User: The target is a rhodanese-like domain-containing protein from Coprobacillaceae, possibly just one domain of it: MNSKPIIQAQFLSTLLTKKYQFIDLRDPYEFNKLHLSPFINIPFDSFNEHIPQLSKQIPIILLCYTGHRSLKLAQSLNQLGYHAYSVEGGFYTIQYELKRHSSF

The starting design is a 75-residue minibinder: DNNLTEDNLPKNFSEAQLQTILSLLKARGASPVGGPWVEKETKLIEIIGVIDGKQELIEITPKEFVEAYKKALAQ

Modelled complex:
């Protein structure tokens, strides 16, 4: 695999209508304040306990604050045979994109 | 391999099957980022690819894949 498993932030909206495994790795406090609807919260520090419930046949879309932890996790999952991807720039980038479009 | 039909797509594609998918992507001007996987409801083969610098969700029908794969084997 020669490319990193990264989803461009602007491409994410195309995926949100699919029945994929959308996981928000942020702290529950921040998730409960504001999150994207299809994402469920599985905080990074407890993620390993939830791996047995994930399907290897359905893409996993990982979202963290900046994209760094989610990328490392996606790469680890892919070594185990999953189809995991990190949202580039994390939740911060998604908030920026939403503010740009909502002002129009 | 010889028993492949539109109705029995594999969970894990063989190397020859992956090469067929890559050829179908190339014909569409796409470079792969991730995939393939088979979408459960539609049975479409889905790939995350790049076309003209933009990521896209590329969907290949089972019919298109099987026809291309069997043609490649006949070569």
């Amino acid at each position: 695999m020669n490319s990193k498993p990264i989803i461009q932030a602007q491409f994410l909206s195309t995926l949100l209508t699919k029945k994929y495994q959308f996981i928000d790795l942020r702290d529950p406090y921040e998730f409960n304040k504001l999150h994207l609807s299809p994402f469920i919260n599985i905080p990074f520090d407890s993620f390993n306990e939830h791996i047995p419930q994930l399907s290897k046949q359905i893409p996993i879309i990982l979202l963290c604050y900046t994209g760094h932890r989610s990328l490392k996790l996606a790469q680890s999952l892919n070594q185990l045979g999953y189809h995991a991807y990190s949202v580039e720039g994390g939740f911060y980038t998604i908030q920026y994109e939403l503010k740009r479009h909502s002002s129009f | 391999d010889n028993n492949l039909t539109e109705d029995n797509l594999p969970k894990n594609f063989s190397e020859a099957q992956l090469q067929t998918i890559l050829s179908l992507l190339k014909a569409r001007g796409a470079s792969p980022v991730g995939g393939p996987w088979v979408e459960k409801e539609t049975k479409l083969i889905e790939i995350i690819g790049v076309i003209d610098g933009k990521q896209e969700l590329i969907e290949i029908t089972p019919k298109e894949f099987v026809e291309a794969y069997k043609k490649a084997l006949a070569q």

How does it sit on the target?

Reply: All structures and outcomes here are computed predictions, not experimental measurements. The binder lays three strands against the target. Its Trp37 rests on target Pro59, His83 and Tyr85, while its Ile48, Gln55 and Leu57 gather around the target's helical Phe11. Binder Glu46 and Glu59 form salt bridges with target Lys18, and binder Glu41 pairs with target Lys19. Each mutant is compared with its parent, the best design so far.

User: In the binder's loops, Lys11 rests on target Gln57 and Pro36 grazes target His83. What's the likely effect of lysine 11 to isoleucine with proline 36 to glutamate?

Reply: Likely a loss in binding. Ile11 keeps the Gln57 contact and the Glu36 backbone hydrogen-bonds to His83. Elsewhere, binder Val33 gains packing, but binder Gln55 loses its backbone bond to target Gln8 and binder Leu57 leaves target Phe11. The sheet may shift, though neither substitution can be singled out.

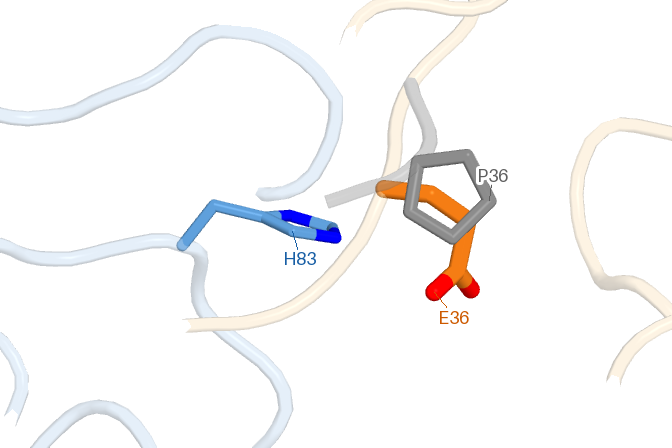
Proline 36 to glutamate beside target His83, with the old side chain gray, the new one orange and target residues blue. Only one of the repeated predictions is pictured each time, with dashes for its possible hydrogen bonds; the discussion ignores those that don't recur across predictions.

User: Binder Glu39, on the first strand, hardly reaches target Lys18. Verdict on glutamate 39 to aspartate?

Reply: Predicted to be beneficial, so this becomes the parent. Asp39 forms a salt bridge with Lys18. The charge is unchanged, so the shorter side chain probably just positions it better.

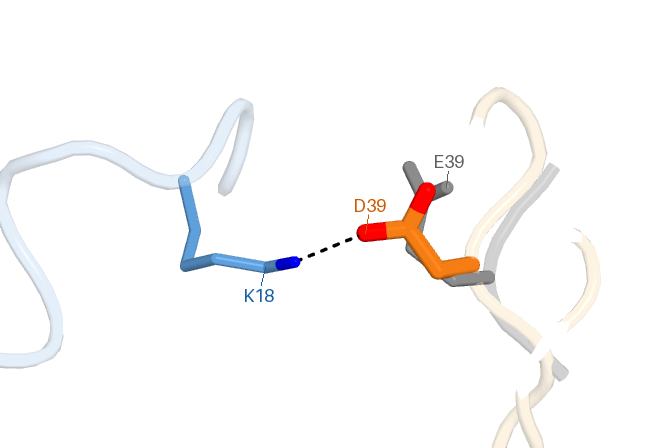
Glutamate 39 to aspartate beside target Lys18.

User: Binder Gly53, in a loop, brushes target Gln8. Gln55, on the third strand, hydrogen-bonds to the target backbone at Ile6 and Gln8 and lies against Ile7, Gln8 and Phe11. Is binding worse or better with glycine 53 to tyrosine plus glutamine 55 to tyrosine?

Reply: Predicted to be far worse, with no reliable placement of the binder. Tyrosine probably cannot reproduce the glutamine amide's hydrogen bonds, though replacing a flexible glycine could also strain the loop.

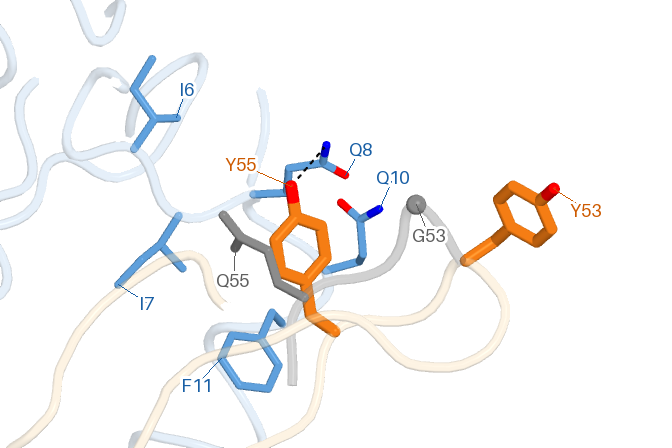
Glutamine 55 and glycine 53 to tyrosine, with target Ile6, Ile7, Gln8, Gln10 and Phe11.

User: Binder Ile48, on the second strand, nestles against target Ile7, Phe11 and Tyr85. What's the likely effect of isoleucine 48 to tryptophan?

Reply: Likely a large loss in binding. No convincing complex emerges. The patch is hydrophobic, but the indole is probably too big for it and holds the surfaces apart.

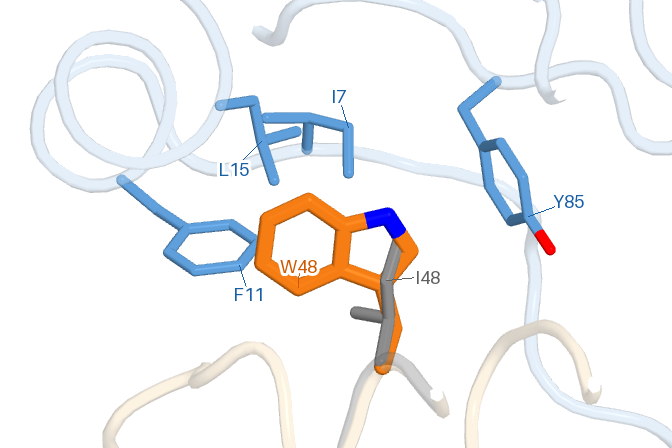
Isoleucine 48 to tryptophan, overlaid on the parent's pose, with target Ile7, Phe11, Leu15 and Tyr85.

User: Verdict on glutamine 55 to lysine, at the binder residue that bonds to the backbone of target Ile6 and Gln8?

Reply: Strongly detrimental in the prediction, which leaves the binding mode uncertain. An amide both donates and accepts hydrogen bonds, whereas lysine's charged tip only donates, so it probably suits that backbone poorly.

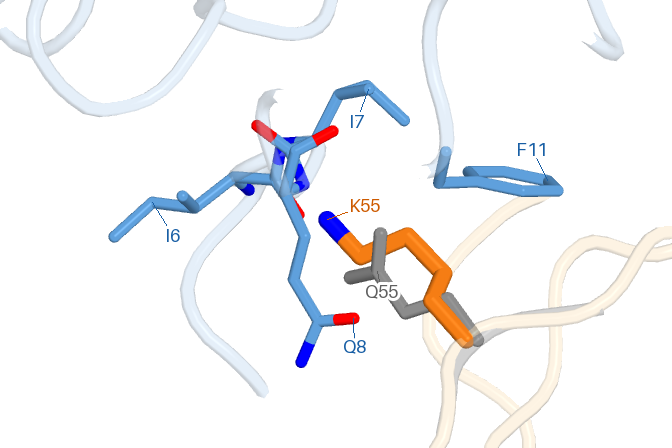
Glutamine 55 to lysine, overlaid on the parent's pose, with target Ile6, Ile7, Gln8 and Phe11.

User: Binder Glu46, on the second strand, pairs with target Lys18 and hydrogen-bonds to target Tyr20. Is binding worse or better with glutamate 46 to arginine?

Reply: Expected to be much worse. The binder has no dependable position, plausibly because a larger, positive side chain crowds the site and repels Lys18.

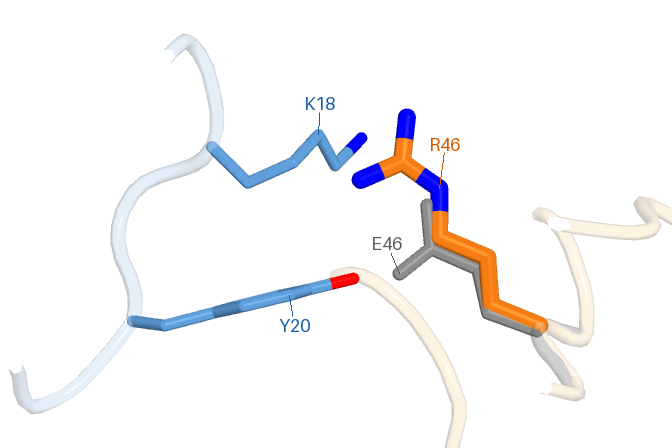
Glutamate 46 to arginine, overlaid on the parent's pose, with target Lys18 and Tyr20.

User: The binder's loop residue Val33 skims target Ser3, Lys4, Ile6 and Tyr85, and its third-strand Lys54 skims target Gln8. What's the likely effect of valine 33 to serine with lysine 54 to tyrosine?

Reply: Likely no real change, so the parent stays. Ser33 makes a backbone hydrogen bond to Ser3, while Tyr54 only brushes target Gln8 and Gln10. These peripheral contacts seem to add little.

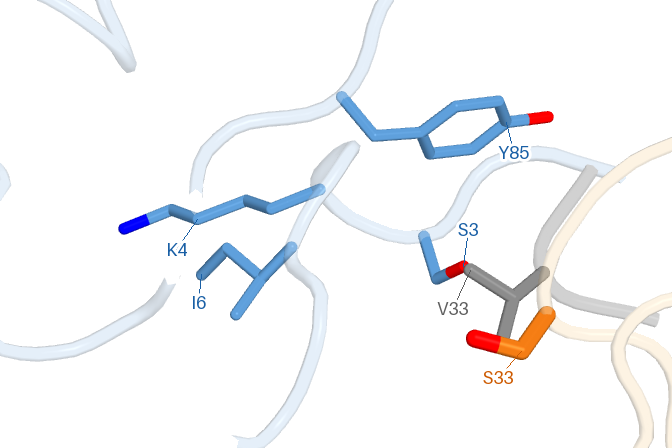
Valine 33 to serine, with target Ser3, Lys4, Ile6 and Tyr85.

User: Binder Asn12, in a loop, grazes target Gln57, and Glu59, on the third strand, pairs with target Lys18. Verdict on asparagine 12 to leucine with glutamate 59 to aspartate?

Reply: Predicted to be highly detrimental. Neither new residue keeps a lasting contact, and binder Leu57 loses the packing against target Leu15 that it has in the parent. Aspartate may be too short to reach Lys18 from here, but Leu12 could share the blame.

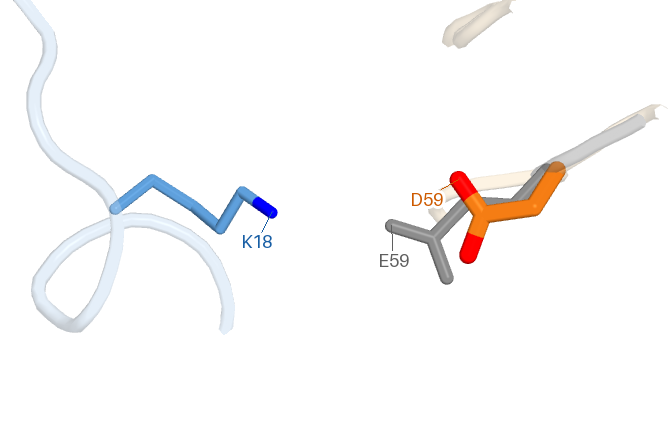
Glutamate 59 to aspartate, with target Lys18.

User: Binder Asp39 pairs with target Lys18, and third-strand Leu57 lies against target Phe11, Leu15 and Lys18. Is binding worse or better with aspartate 39 to lysine plus leucine 57 to phenylalanine?

Reply: Far worse, as modelled, with no trustworthy arrangement of the pair. Repulsion from Lys18, crowding by the new ring, or both could be responsible.

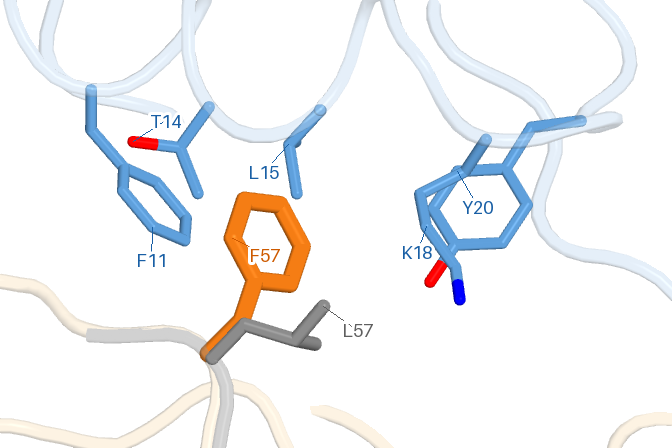
Leucine 57 to phenylalanine, overlaid on the parent's pose, with target Phe11, Thr14, Leu15, Lys18 and Tyr20.

User: Binder Pro36 lightly touches target His83, as third-strand Glu56 does target Phe11. What's the likely effect of proline 36 to arginine with glutamate 56 to aspartate?

Reply: Likely a large loss in binding, and the binder cannot be placed with confidence. Such faint contacts don't explain this. Losing proline's rigidity or putting aspartate in a strand might disturb the binder's own shape.

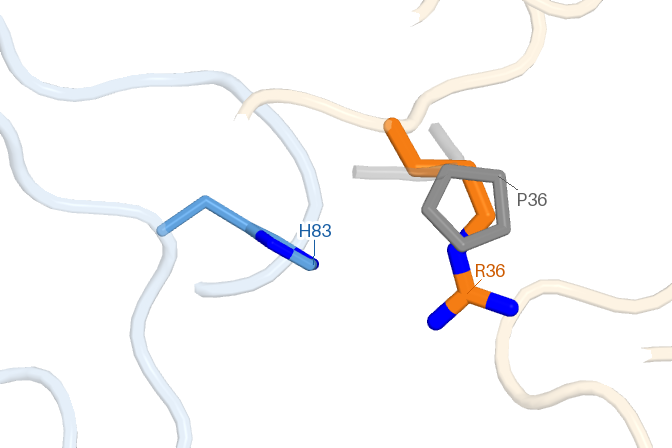
Proline 36 to arginine, overlaid on the parent's pose, with target His83.

User: Binder Val33 skims the target's N-terminal stretch, and binder Glu59 pairs with target Lys18. Verdict on valine 33 to lysine with glutamate 59 to lysine?

Reply: Computed to be detrimental. Lys33 hydrogen-bonds to target Ser3 and the Lys4 backbone, but Lys59 puts a positive charge beside Lys18, and binder Gln55 loses its backbone bond to target Gln8. Repulsion is plausible, although the two effects are entangled.

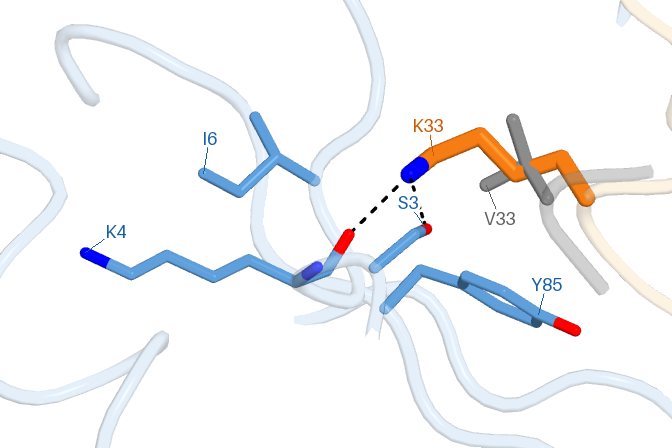
Valine 33 to lysine, with target Ser3, Lys4, Ile6 and Tyr85.

User: At that same lightly touching loop position, is binding worse or better with valine 33 to lysine alone?

Reply: Predicted to be worse, even though Lys33 hydrogen-bonds to the backbone of target Lys4. Serine appears tolerated here, so lysine's length or charge may be the trouble. The previous loss therefore cannot be pinned solely on Lys59.

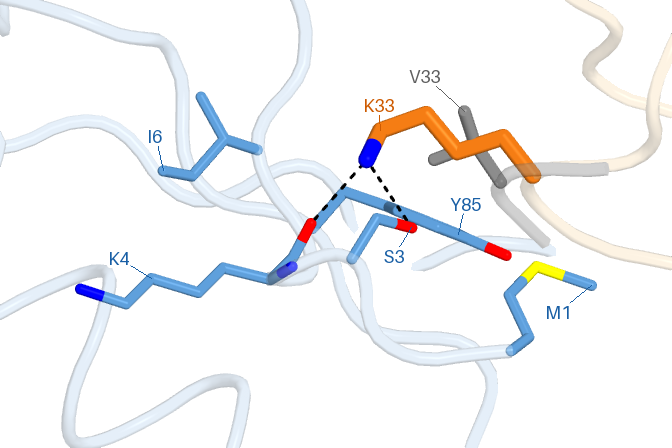
Valine 33 to lysine, with target Met1, Ser3, Lys4, Ile6 and Tyr85.

User: Binder Ser14 sits in a loop without any persistent target contact. What's the likely effect of serine 14 to threonine?

Reply: Likely no real change, and it isn't kept. Thr14 doesn't engage the target either, so its extra methyl group probably matters little.

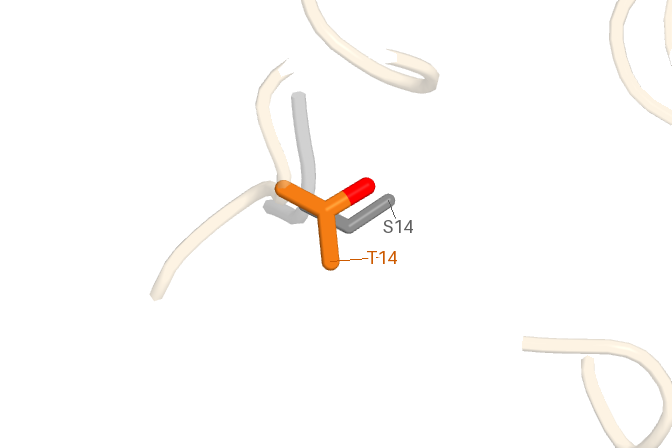
Serine 14 to threonine, with no target residue near enough to draw.

User: Binder Asn3, in a loop, has no stable target contact, whereas binder Ile48 meets target Ile7, Phe11 and Tyr85. Verdict on asparagine 3 to glutamate with isoleucine 48 to leucine?

Reply: Expected to be detrimental. Leu48 keeps the same partners, but binder Gln55 loses its backbone bond to target Gln8, and binder Leu57 slips off Phe11. Leucine's different branching may nudge its neighbours, though Glu3 cannot be ruled out.

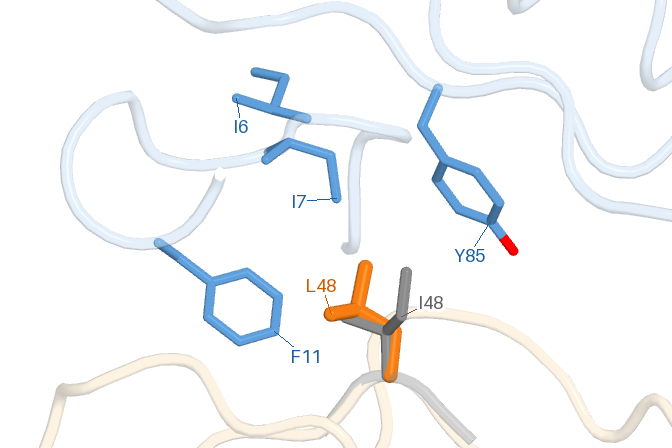
Isoleucine 48 to leucine, with target Ile6, Ile7, Phe11 and Tyr85.

User: Binder Glu46 engages target Lys18 and Tyr20. Is binding worse or better with glutamate 46 to aspartate?

Reply: Worse, by prediction. Asp46 keeps both interactions, but binder Gly35 and Ile48 lose target Tyr85, and binder Leu57 loses target Leu15. The binder may have to shift for the shorter side chain to reach.

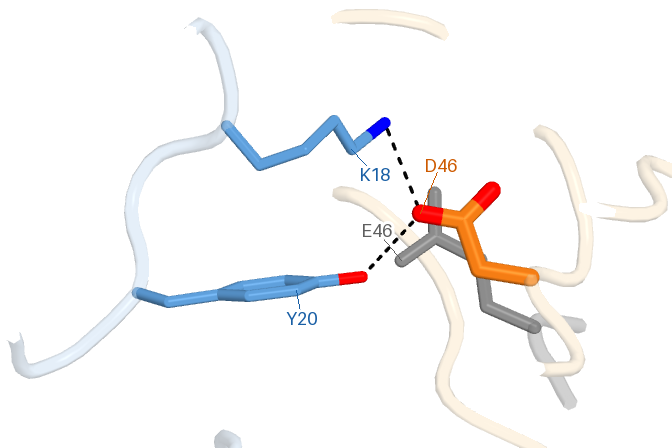
Glutamate 46 to aspartate, with target Lys18 and Tyr20.

User: In the binder's loops, Gly35 makes a backbone hydrogen bond to target Tyr85, while Lys40 has no regular target partner. What's the likely effect of glycine 35 to asparagine with lysine 40 to glutamate?

Reply: Likely a gain in binding, making this the new parent. Asn35 only grazes target His83 and Tyr85, but binder Val33 now rests on Tyr85 and bonds to it through the backbone, and binder Pro36 gains a backbone bond to His83. The loop may settle more favorably, and Glu40 may suit the target's lysines from a distance. Neither substitution earns the credit alone.

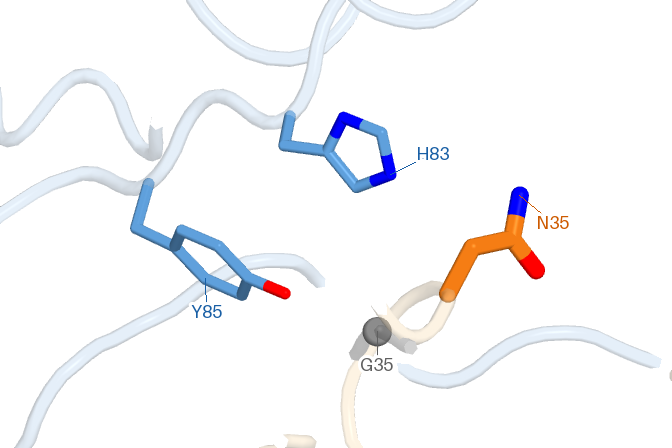
Glycine 35 to asparagine, with target His83 and Tyr85.

User: Binder Glu46 still pairs with target Lys18 and bonds to target Tyr20. Verdict on glutamate 46 to glutamine?

Reply: Predicted to be neutral, so the parent keeps glutamate. Gln46 retains the Tyr20 hydrogen bond, while both it and binder Asp39 now lack a salt bridge to Lys18. Set beside aspartate and arginine, this suggests that suitable length and hydrogen bonding matter more here than negative charge.

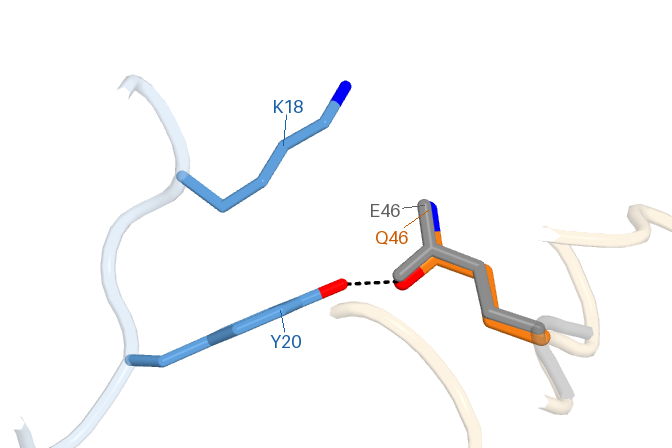
Glutamate 46 to glutamine, with target Lys18 and Tyr20.

User: Binder Val33 holds target Tyr85, and binder Gln55 bonds to the backbone of target Ile6 and Gln8. Is binding worse or better with valine 33 to isoleucine plus glutamine 55 to methionine?

Reply: Modelled as far worse, without a credible bound arrangement. Methionine is about glutamine's size but lacks its amide, a likely cause given the other substitutions there. The bulkier Ile33 may also contribute.

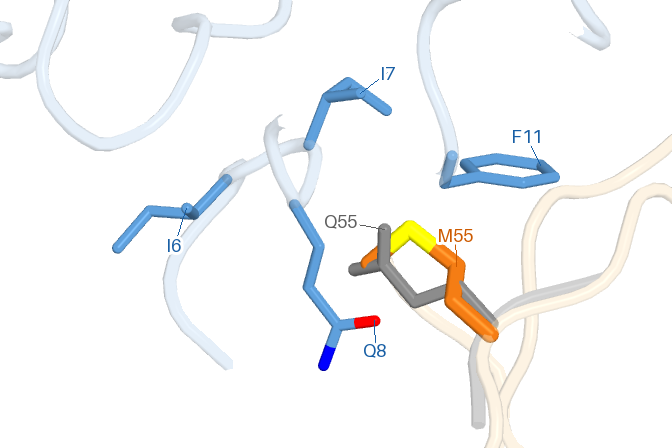
Glutamine 55 to methionine, overlaid on the parent's pose, with target Ile6, Ile7, Gln8 and Phe11.

User: Which design comes out best overall?

Reply: The one carrying glycine 35 to asparagine, glutamate 39 to aspartate and lysine 40 to glutamate. It is predicted to bind far better than the start, with a confidently modelled interface: DNNLTEDNLPKNFSEAQLQTILSLLKARGASPVGNPWVDEETKLIEIIGVIDGKQELIEITPKEFVEAYKKALAQ

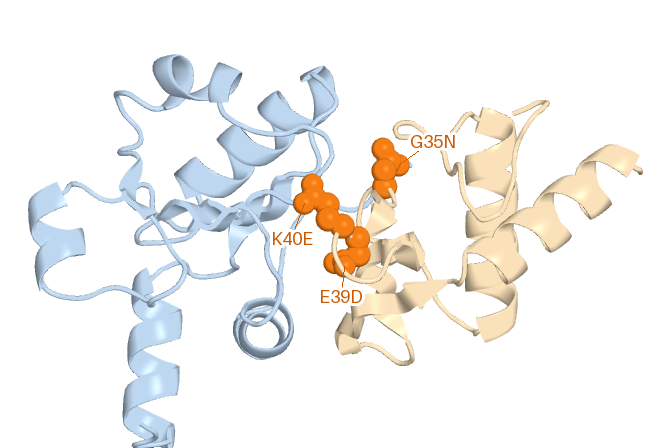
The final complex, with the target pale blue, the binder pale orange and side chains that differ from the start as orange spheres.

User: What does this target want from a binder?

Reply: The predictions favor a closely fitted hydrophobic center: binder Ile48 against target Ile7, Phe11 and Tyr85, binder Leu57 against target Leu15 and Lys18, and the binder's aromatic Trp37 across target Tyr20, Pro59, His83 and Tyr85. Beside these, they favor glutamine at binder position 55, whose amide bonds to the target backbone. Every mutant replacing it fares far worse.

Around target Lys18 and Lys19, they favor acidic binder residues of suitable reach: aspartate at 39 and glutamate at 41 and 59, with glutamate or glutamine at 46 to meet target Tyr20. Binder Asn35 and Glu40 are favored as a pair, with the nearby loop backbone bonding to target His83 and Tyr85.

They argue against tryptophan at binder position 48, arginine or aspartate at 46, and lysine at 33. Less certainly, because these come with other substitutions, they disfavor lysine at 39 or 59, aspartate at 59, leucine at 48, phenylalanine at 57 and replacing Pro36.